The target is a lipocalin-like domain-containing protein from Myxococcota.

Target sequence, possibly one domain of the protein: MSRSVAMSASALLACSSGPHAVPPKPPNAELIVGEYERHPPEGETAIRFRADGSVRLAKNRAQLDAEPPLAAGSWKLDGGHLTLTYDQGICTERSGDHAGVYTVVISRIGIHFTRIEDSCERRSAINGQTWWRVNPGRPAR

Starting nanobody, numbered sequentially along the chain: QVQLQESGGGLVQAGGSLRLSCAASGSSVADSSTTWYRQAPGKQREWVATMFKRGIPAYASSVEGRFTLSRDNAKNTVYLQMNSLKPEDTAVYYCNLRRGGVRYWGQGTQVTVSS

Co-folded model of the target and the binder:
Amino acid sequence: MSRSVAMSASALLACSSGPHAVPPKPPNAELIVGEYERHPPEGETAIRFRADGSVRLAKNRAQLDAEPPLAAGSWKLDGGHLTLTYDQGICTERSGDHAGVYTVVISRIGIHFTRIEDSCERRSAINGQTWWRVNPGRPAR
Amino acid sequence: QVQLQESGGGLVQAGGSLRLSCAASGSSVADSSTTWYRQAPGKQREWVATMFKRGIPAYASSVEGRFTLSRDNAKNTVYLQMNSLKPEDTAVYYCNLRRGGVRYWGQGTQVTVSS
Repeated sequence: MSRSVAMSASALLACSSGPHAVPPKPPNAELIVGEYERHPPEGETAIRFRADGSVRLAKNRAQLDAEPPLAAGSWKLDGGHLTLTYDQGICTERSGDHAGVYTVVISRIGIHFTRIEDSCERRSAINGQTWWRVNPGRPAR
Repeated sequence: QVQLQESGGGLVQAGGSLRLSCAASGSSVADSSTTWYRQAPGKQREWVATMFKRGIPAYASSVEGRFTLSRDNAKNTVYLQMNSLKPEDTAVYYCNLRRGGVRYWGQGTQVTVSS
């Protein structure tokens, strides 16, 4: 009877799965933190999200710390929505352009933005594009 | 023929509160984004807060935690609740409504915060 052979590799995995089961994916507010970039032919633009709520946009990843940035400001995730607010650089010169709202899909390899509402064309260019994580880690599964 | 009427400004002591209203006619606040700006004498106009048409608020860092947007679609009005007011908040506050790529401005309401 093949039931007594249930001590297969699956049983071994079950035996090792105590409190060490694969952790759930981190929340988006933790997972978003990091640096992302476009790849040619779409460009090399880079964006950095920090845990303190700051965001910085640069011509490429080497320029993320250079002054002046392409843009700088803050980010907030609330209710499944990402709000991007720039107070330096692009999207600060015209009334109503300082903030835009998106949803995001974030993985260990990148971030994808979907626009909800953004009147700044230069910021909303991120819509429907994949930004590739710089030095991707191995997020919990 | 979109018109915006700001109200609720006035003189208040530091630490006090005011509630500004932006009442719209000729366009629905529910189908529009509504933005508050302020301008102090001798300074450039400063973005304060935006109520996106889907009801999501965004705030300038200088006012976040102290100012709160709300919207009453039945009254076609957007409100700015201003708490913990500081002398630096002294300005003329303007409401701007954006629909279909067109922006409409109110005449402004004066807010003066004394120390």

All structures and effects here are computed rather than measured, with each outcome drawn from a comparison of predicted interfaces.

How does S33R/R98H/R103Q in the starting nanobody affect the predicted favourability of binding?

It goes down. In the starting binder's CDR3, R98 rests against the target's S119, while R103 forms a salt bridge with target D97 and hydrogen-bonds to the backbone of S95. Binder S33, in CDR1, only grazes target E117. The mutant cannot be placed on the target with confidence. Losing positive charge near the acidic D97 is a plausible cause, though this round cannot separate the mutations. The starting design remains the baseline.

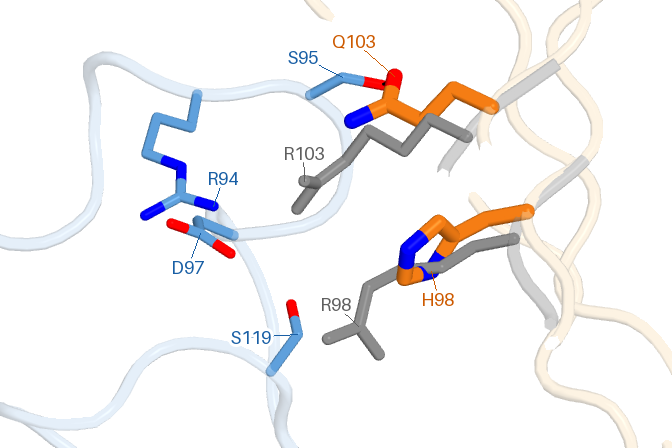
Binder mutations R103Q and R98H near target S95, D97 and S119, with old side chains gray, new ones orange and target residues blue. Only one of the repeated predictions is pictured each time, with dashes for its possible hydrogen bonds; some don't hold up in repeat predictions, and the text doesn't count them.

If F52W/R103P went into the binder, would the modelled complex be more or less stable?

Much less stable, with no reliable binding position. The binder's F52, in CDR2, lies across the target strand residues A99, G100, V101 and E117, a surface that may not accommodate tryptophan's larger ring. Proline at binder position 103 cannot form the salt bridge to target D97, and it constrains the CDR3 backbone. Either could be responsible, and neither is kept.

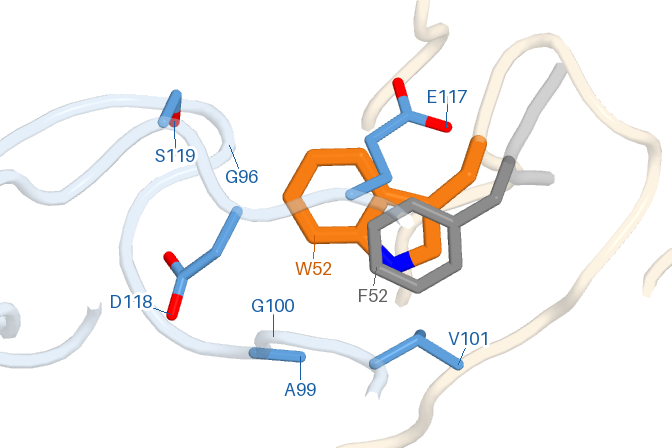
Binder mutation F52W beside target A99, G100, V101 and E117.

If F52Y/R98I/R103Q were the only difference from the baseline, would predicted binding remain the same?

No, it would decrease sharply. Tyrosine adds a hydroxyl to the binder ring that covers target A99, G100 and V101, while the other mutations strip CDR3 of the arginines that meet target S119, S95 and D97. No dependable pose emerges to show which change matters most, and the baseline stands.

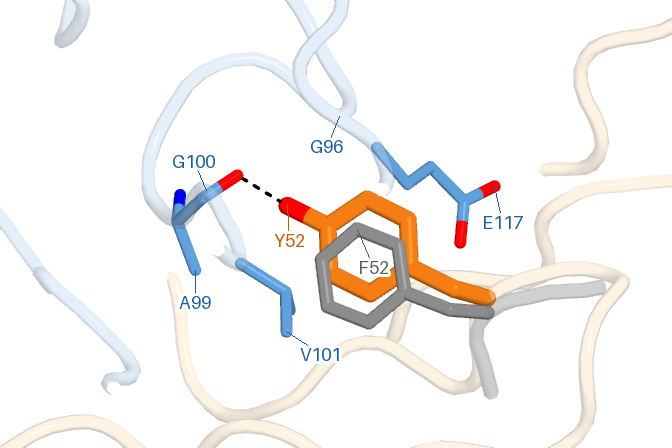
Binder mutation F52Y with target G96, A99, G100, V101 and E117.

What does F52Y/R98Q do to the computed favourability of binding?

It falls a long way. This time the binder retains R103, the partner of target D97, yet its placement is still uncertain. Keeping that arginine is therefore not enough. Suspicion falls on the tyrosine shared with the previous round, but glutamine also replaces the binder arginine lying against target S119. Both mutations are dropped.

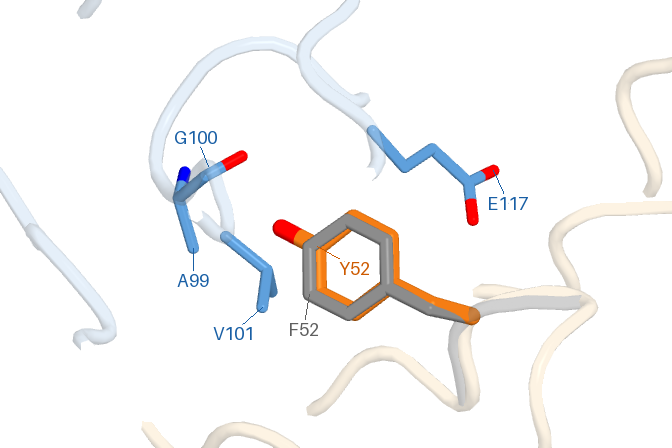
Binder mutation F52Y, laid onto the baseline pose, near target A99, G100, V101 and E117.

With S28A/K53S in the binder, is the complex expected to be more or less stable?

More stable. Binder position 28, in CDR1, makes no lasting contact as either serine or alanine. In CDR2, K53 leans on target E117 and hydrogen-bonds to it through the backbone. Serine keeps the backbone bond and adds a side-chain hydrogen bond, as suits a hydroxyl beside a carboxylate. That may explain the gain, although this round alone cannot establish it. The double mutant becomes the baseline.

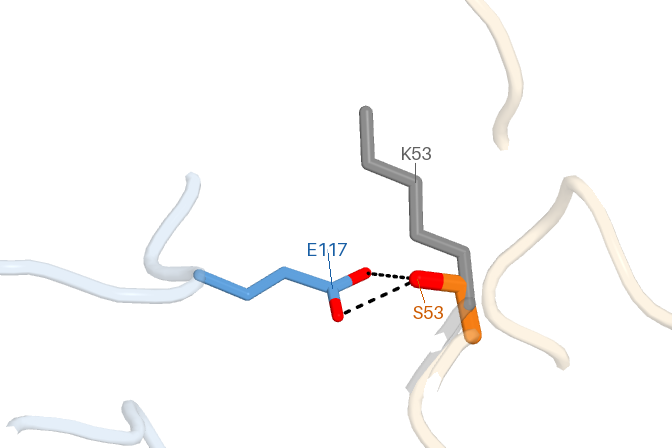
Binder mutation K53S next to target E117.

Would predicted binding stay the same if S53K were the only change to this baseline?

No, it would decrease. The restored lysine keeps the backbone hydrogen bond to target E117, but the bond from the serine side chain disappears. Since the binder's A28 stays in place, this comparison isolates position 53 and suggests that the hydroxyl is useful in this setting. The baseline keeps S53.

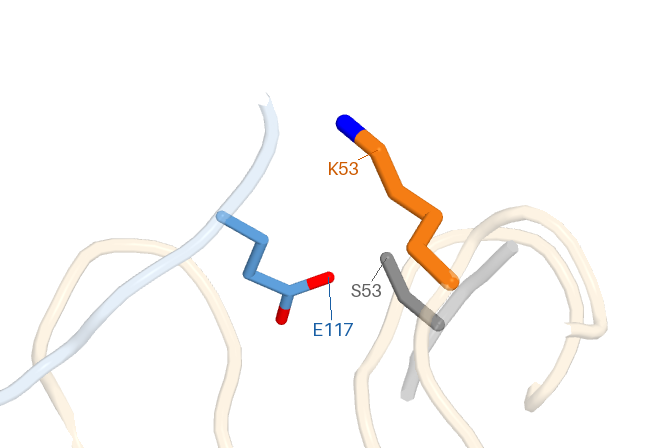
Binder mutation S53K next to target E117.

How is the modelled favourability of binding affected by S53K/R54L/R103K?

It goes up. Binder position 53 again loses its side-chain bond to target E117. Next door, R54 contacts target I116, and the leucine replacing it packs against both I116 and H81. In CDR3, R103 has a salt bridge to target D97 and a hydrogen bond to S119, whereas lysine only brushes S95.

Because S53K alone is unfavourable, the gain presumably comes from the other mutations. Leucine is a natural partner for the nonpolar I116, but its contribution is not isolated. All three are carried forward.

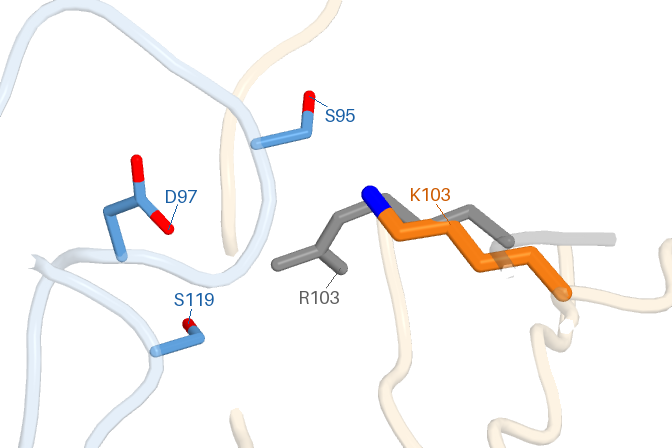
Binder mutation R103K near target S95, D97 and S119.

If F52Y alone went into the baseline, would the predicted complex be more or less stable?

Far less stable, and no trustworthy pose remains. The only addition is a hydroxyl on the binder ring that packs against target A99, G100, V101 and E117. A likely reading is that this largely nonpolar patch offers too little room, or no hydrogen-bonding partner, for that group. Tyrosine could thus account for the earlier losses that included it, and F52 stays.

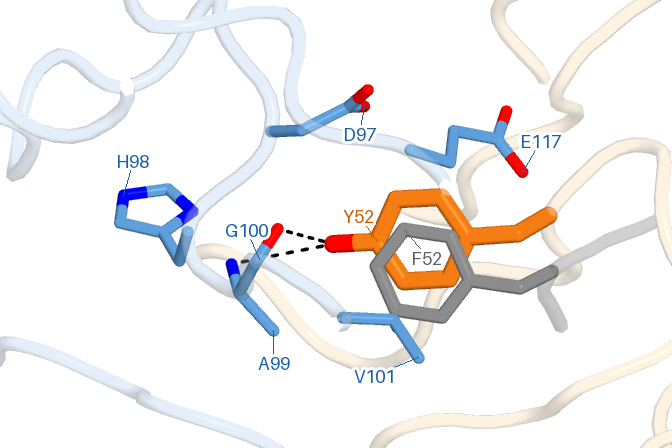
Binder mutation F52Y among target H98, A99, G100, V101 and E117.

If S33A were the only difference from the baseline, would computed binding remain the same?

Yes, it would be about the same. Serine and alanine at this CDR1 position both make only glancing contact with target E117, so the binder's hydroxyl appears to contribute little. The baseline retains S33.

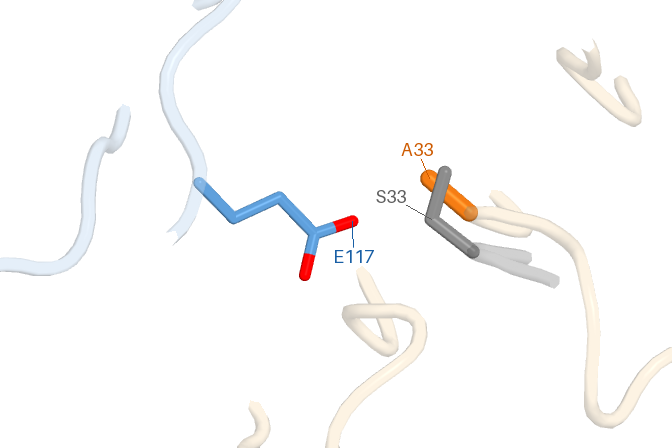
Binder mutation S33A near target E117.

How does the predicted favourability of binding respond to P57K?

It rises. Neither proline nor lysine at this CDR2 position touches the target consistently. The new contacts appear in CDR3, where the binder's R98 and K103 both gain salt bridges to target D97. Removing proline may let the backbone settle differently, or the added charge may suit an acidic surface, but the contacts do not reveal how the effect arises. K57 joins the baseline.

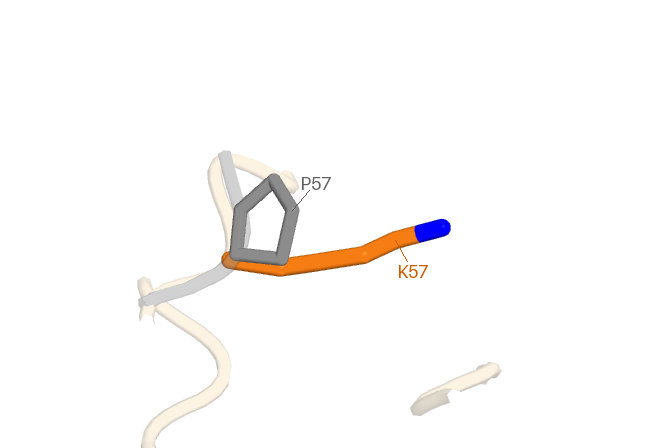
Binder mutation P57K, with no target residue close enough to be drawn.

Would F52I/L54Y/I56K make the modelled complex more or less stable?

Much less stable. These CDR2 positions form the binder's hydrophobic face, with F52 on the target stretch from A99 to V101, L54 on I116, and I56 on H81 and V101. The mutations remove a flat ring, enlarge the leucine and put a charge beside the target's valine. Any of these could spoil the fit, and the mutant has no convincing placement. None is kept.

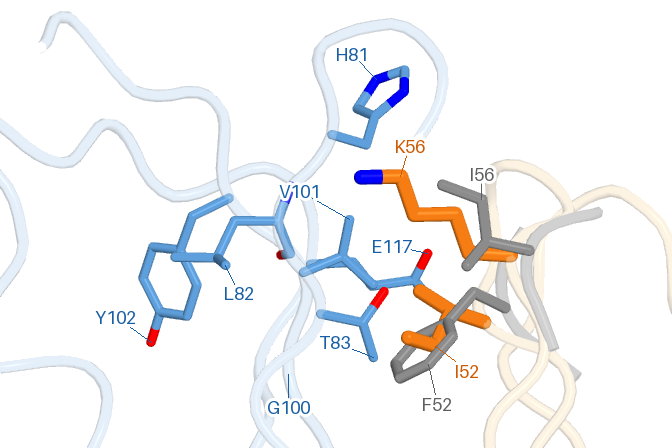
Binder mutations F52I and I56K, laid onto the baseline pose, near target H81, G100, V101 and E117.

If L54Y/I56V were the only difference from the baseline, would binding be expected to stay the same?

No, it would drop steeply, leaving the pose unresolved even with the binder's F52 intact. Tyrosine may be too bulky against target I116, or valine too short to pack well against target H81 and V101. Shape seems to matter here as well as hydrophobicity, though the two effects cannot be separated. The baseline is unchanged.

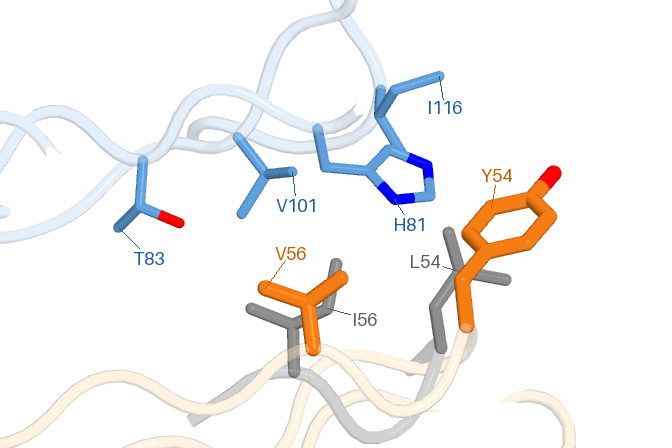
Binder mutations I56V and L54Y near target H81, V101 and I116.

How does F52Q/L54I affect the computed favourability of binding?

It goes down greatly, and the binder again lacks a credible position. Glutamine puts a flexible polar side chain where the phenyl ring covers target A99, G100 and V101. Isoleucine changes only the branching of the residue facing target I116. Given the sensitivity of binder position 52, glutamine is the likelier cause, though isoleucine is not cleared. Both are discarded.

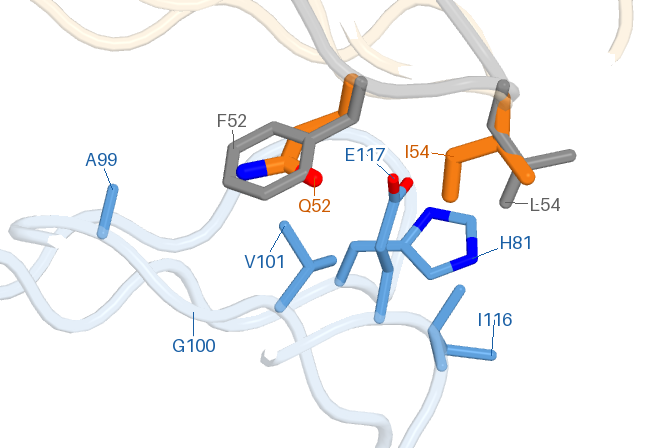
Binder mutations F52Q and L54I near target A99, V101, I116 and E117.

If K53G/R98M went into the binder, would the predicted complex be more or less stable?

Considerably less stable. Glycine preserves the backbone hydrogen bond to target E117 but loses the lysine's packing. Methionine still lies against target S119, yet it cannot reproduce arginine's hydrogen bond to that residue or its salt bridge to D97. A new hydrogen bond from binder S33 to target E117 does not compensate. The lost polar contacts and a more flexible CDR2 may both contribute, and the baseline keeps K53 and R98.

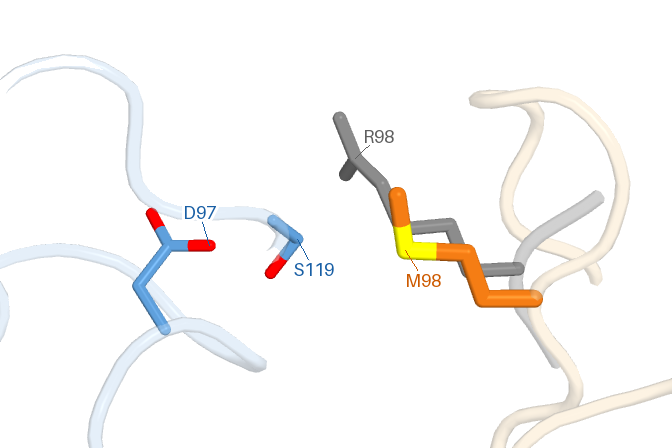
Binder mutation R98M beside target D97 and S119.

With K53H as the only change, would modelled binding remain the same?

No, it would decrease substantially. Histidine hydrogen-bonds to target E117 through its side chain, but the backbone bond shared by lysine, serine and glycine is gone. Farther away, binder R98 loses its salt bridge to target D97 and its hydrogen bond to S119, and the framework residue Y37 loses its bond to the backbone of target S95. The ring may nudge the whole binder out of alignment. K53 is retained.

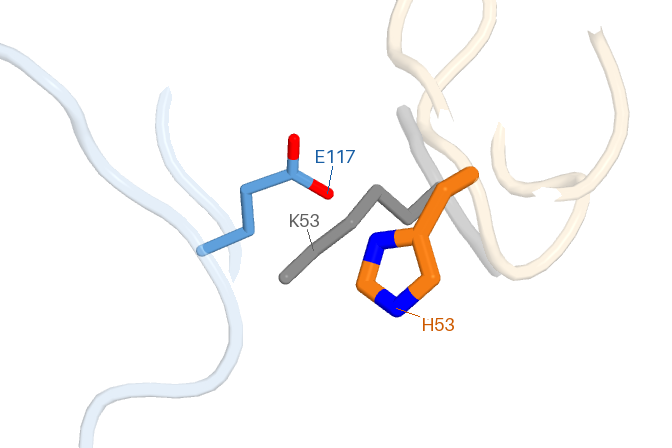
Binder mutation K53H next to target E117.

What happens to the predicted favourability of binding with F52N/I56T/K103H?

It declines sharply, and the binder adopts a different pose. The smaller, polar N52 and T56 make no sustained contact, leaving behind the packing around target V101. Binder K103 ties CDR3 to target D97 and the backbone of S95, whereas histidine rests on S119 and hydrogen-bonds to E121 and the backbone of D118. These new contacts apparently cannot replace the hydrophobic anchor and salt bridge, so the mutations are not adopted.

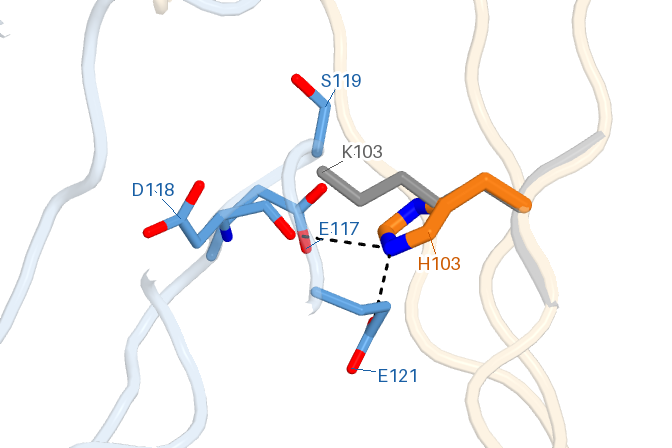
Binder mutation K103H near target D118, S119 and E121, with the baseline binder laid onto the mutant's pose.

The best design overall is the baseline from round 10, which differs from the start by S28A/R54L/P57K/R103K. It is predicted to bind far better than the starting nanobody, with moderate confidence in its interface.

Final sequence: QVQLQESGGGLVQAGGSLRLSCAASGSAVADSSTTWYRQAPGKQREWVATMFKLGIKAYASSVEGRFTLSRDNAKNTVYLQMNSLKPEDTAVYYCNLRRGGVKYWGQGTQVTVSS

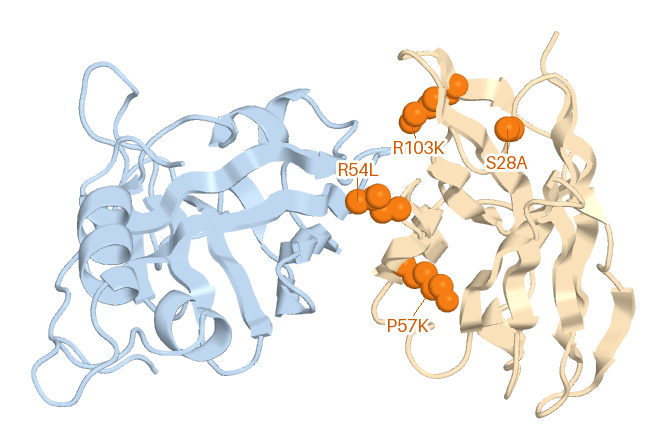
The whole final complex, with the target pale blue, the binder pale orange and the side chains that differ from the start as orange spheres.

What does this target want from a binder?

The predictions favour a closely fitting hydrophobic CDR2 against the target's strands. Binder F52 covers target A99, G100, V101 and E117, L54 meets I116, and I56 meets H81 and V101. At binder position 53, lysine or serine preserves the backbone bond to target E117. Lysine is preferred to proline at binder position 57, despite making no steady contact.

Against the target's loops, the predictions favour positive side chains, with binder R98 and K103 both pairing with target D97. The unchanged framework adds support: Y37 and W105 meet target S95, W47 packs on T85, H98 and A99, and E64 forms a salt bridge with K76.

The clearest things to avoid in the binder are tyrosine at 52 and histidine at 53, each strongly unfavourable on its own in the predictions. Other replacements of F52, changes to I56, tyrosine or isoleucine at 54 and loss of charge at 98 or 103 also accompany weaker predicted binding, although they appear only in combinations.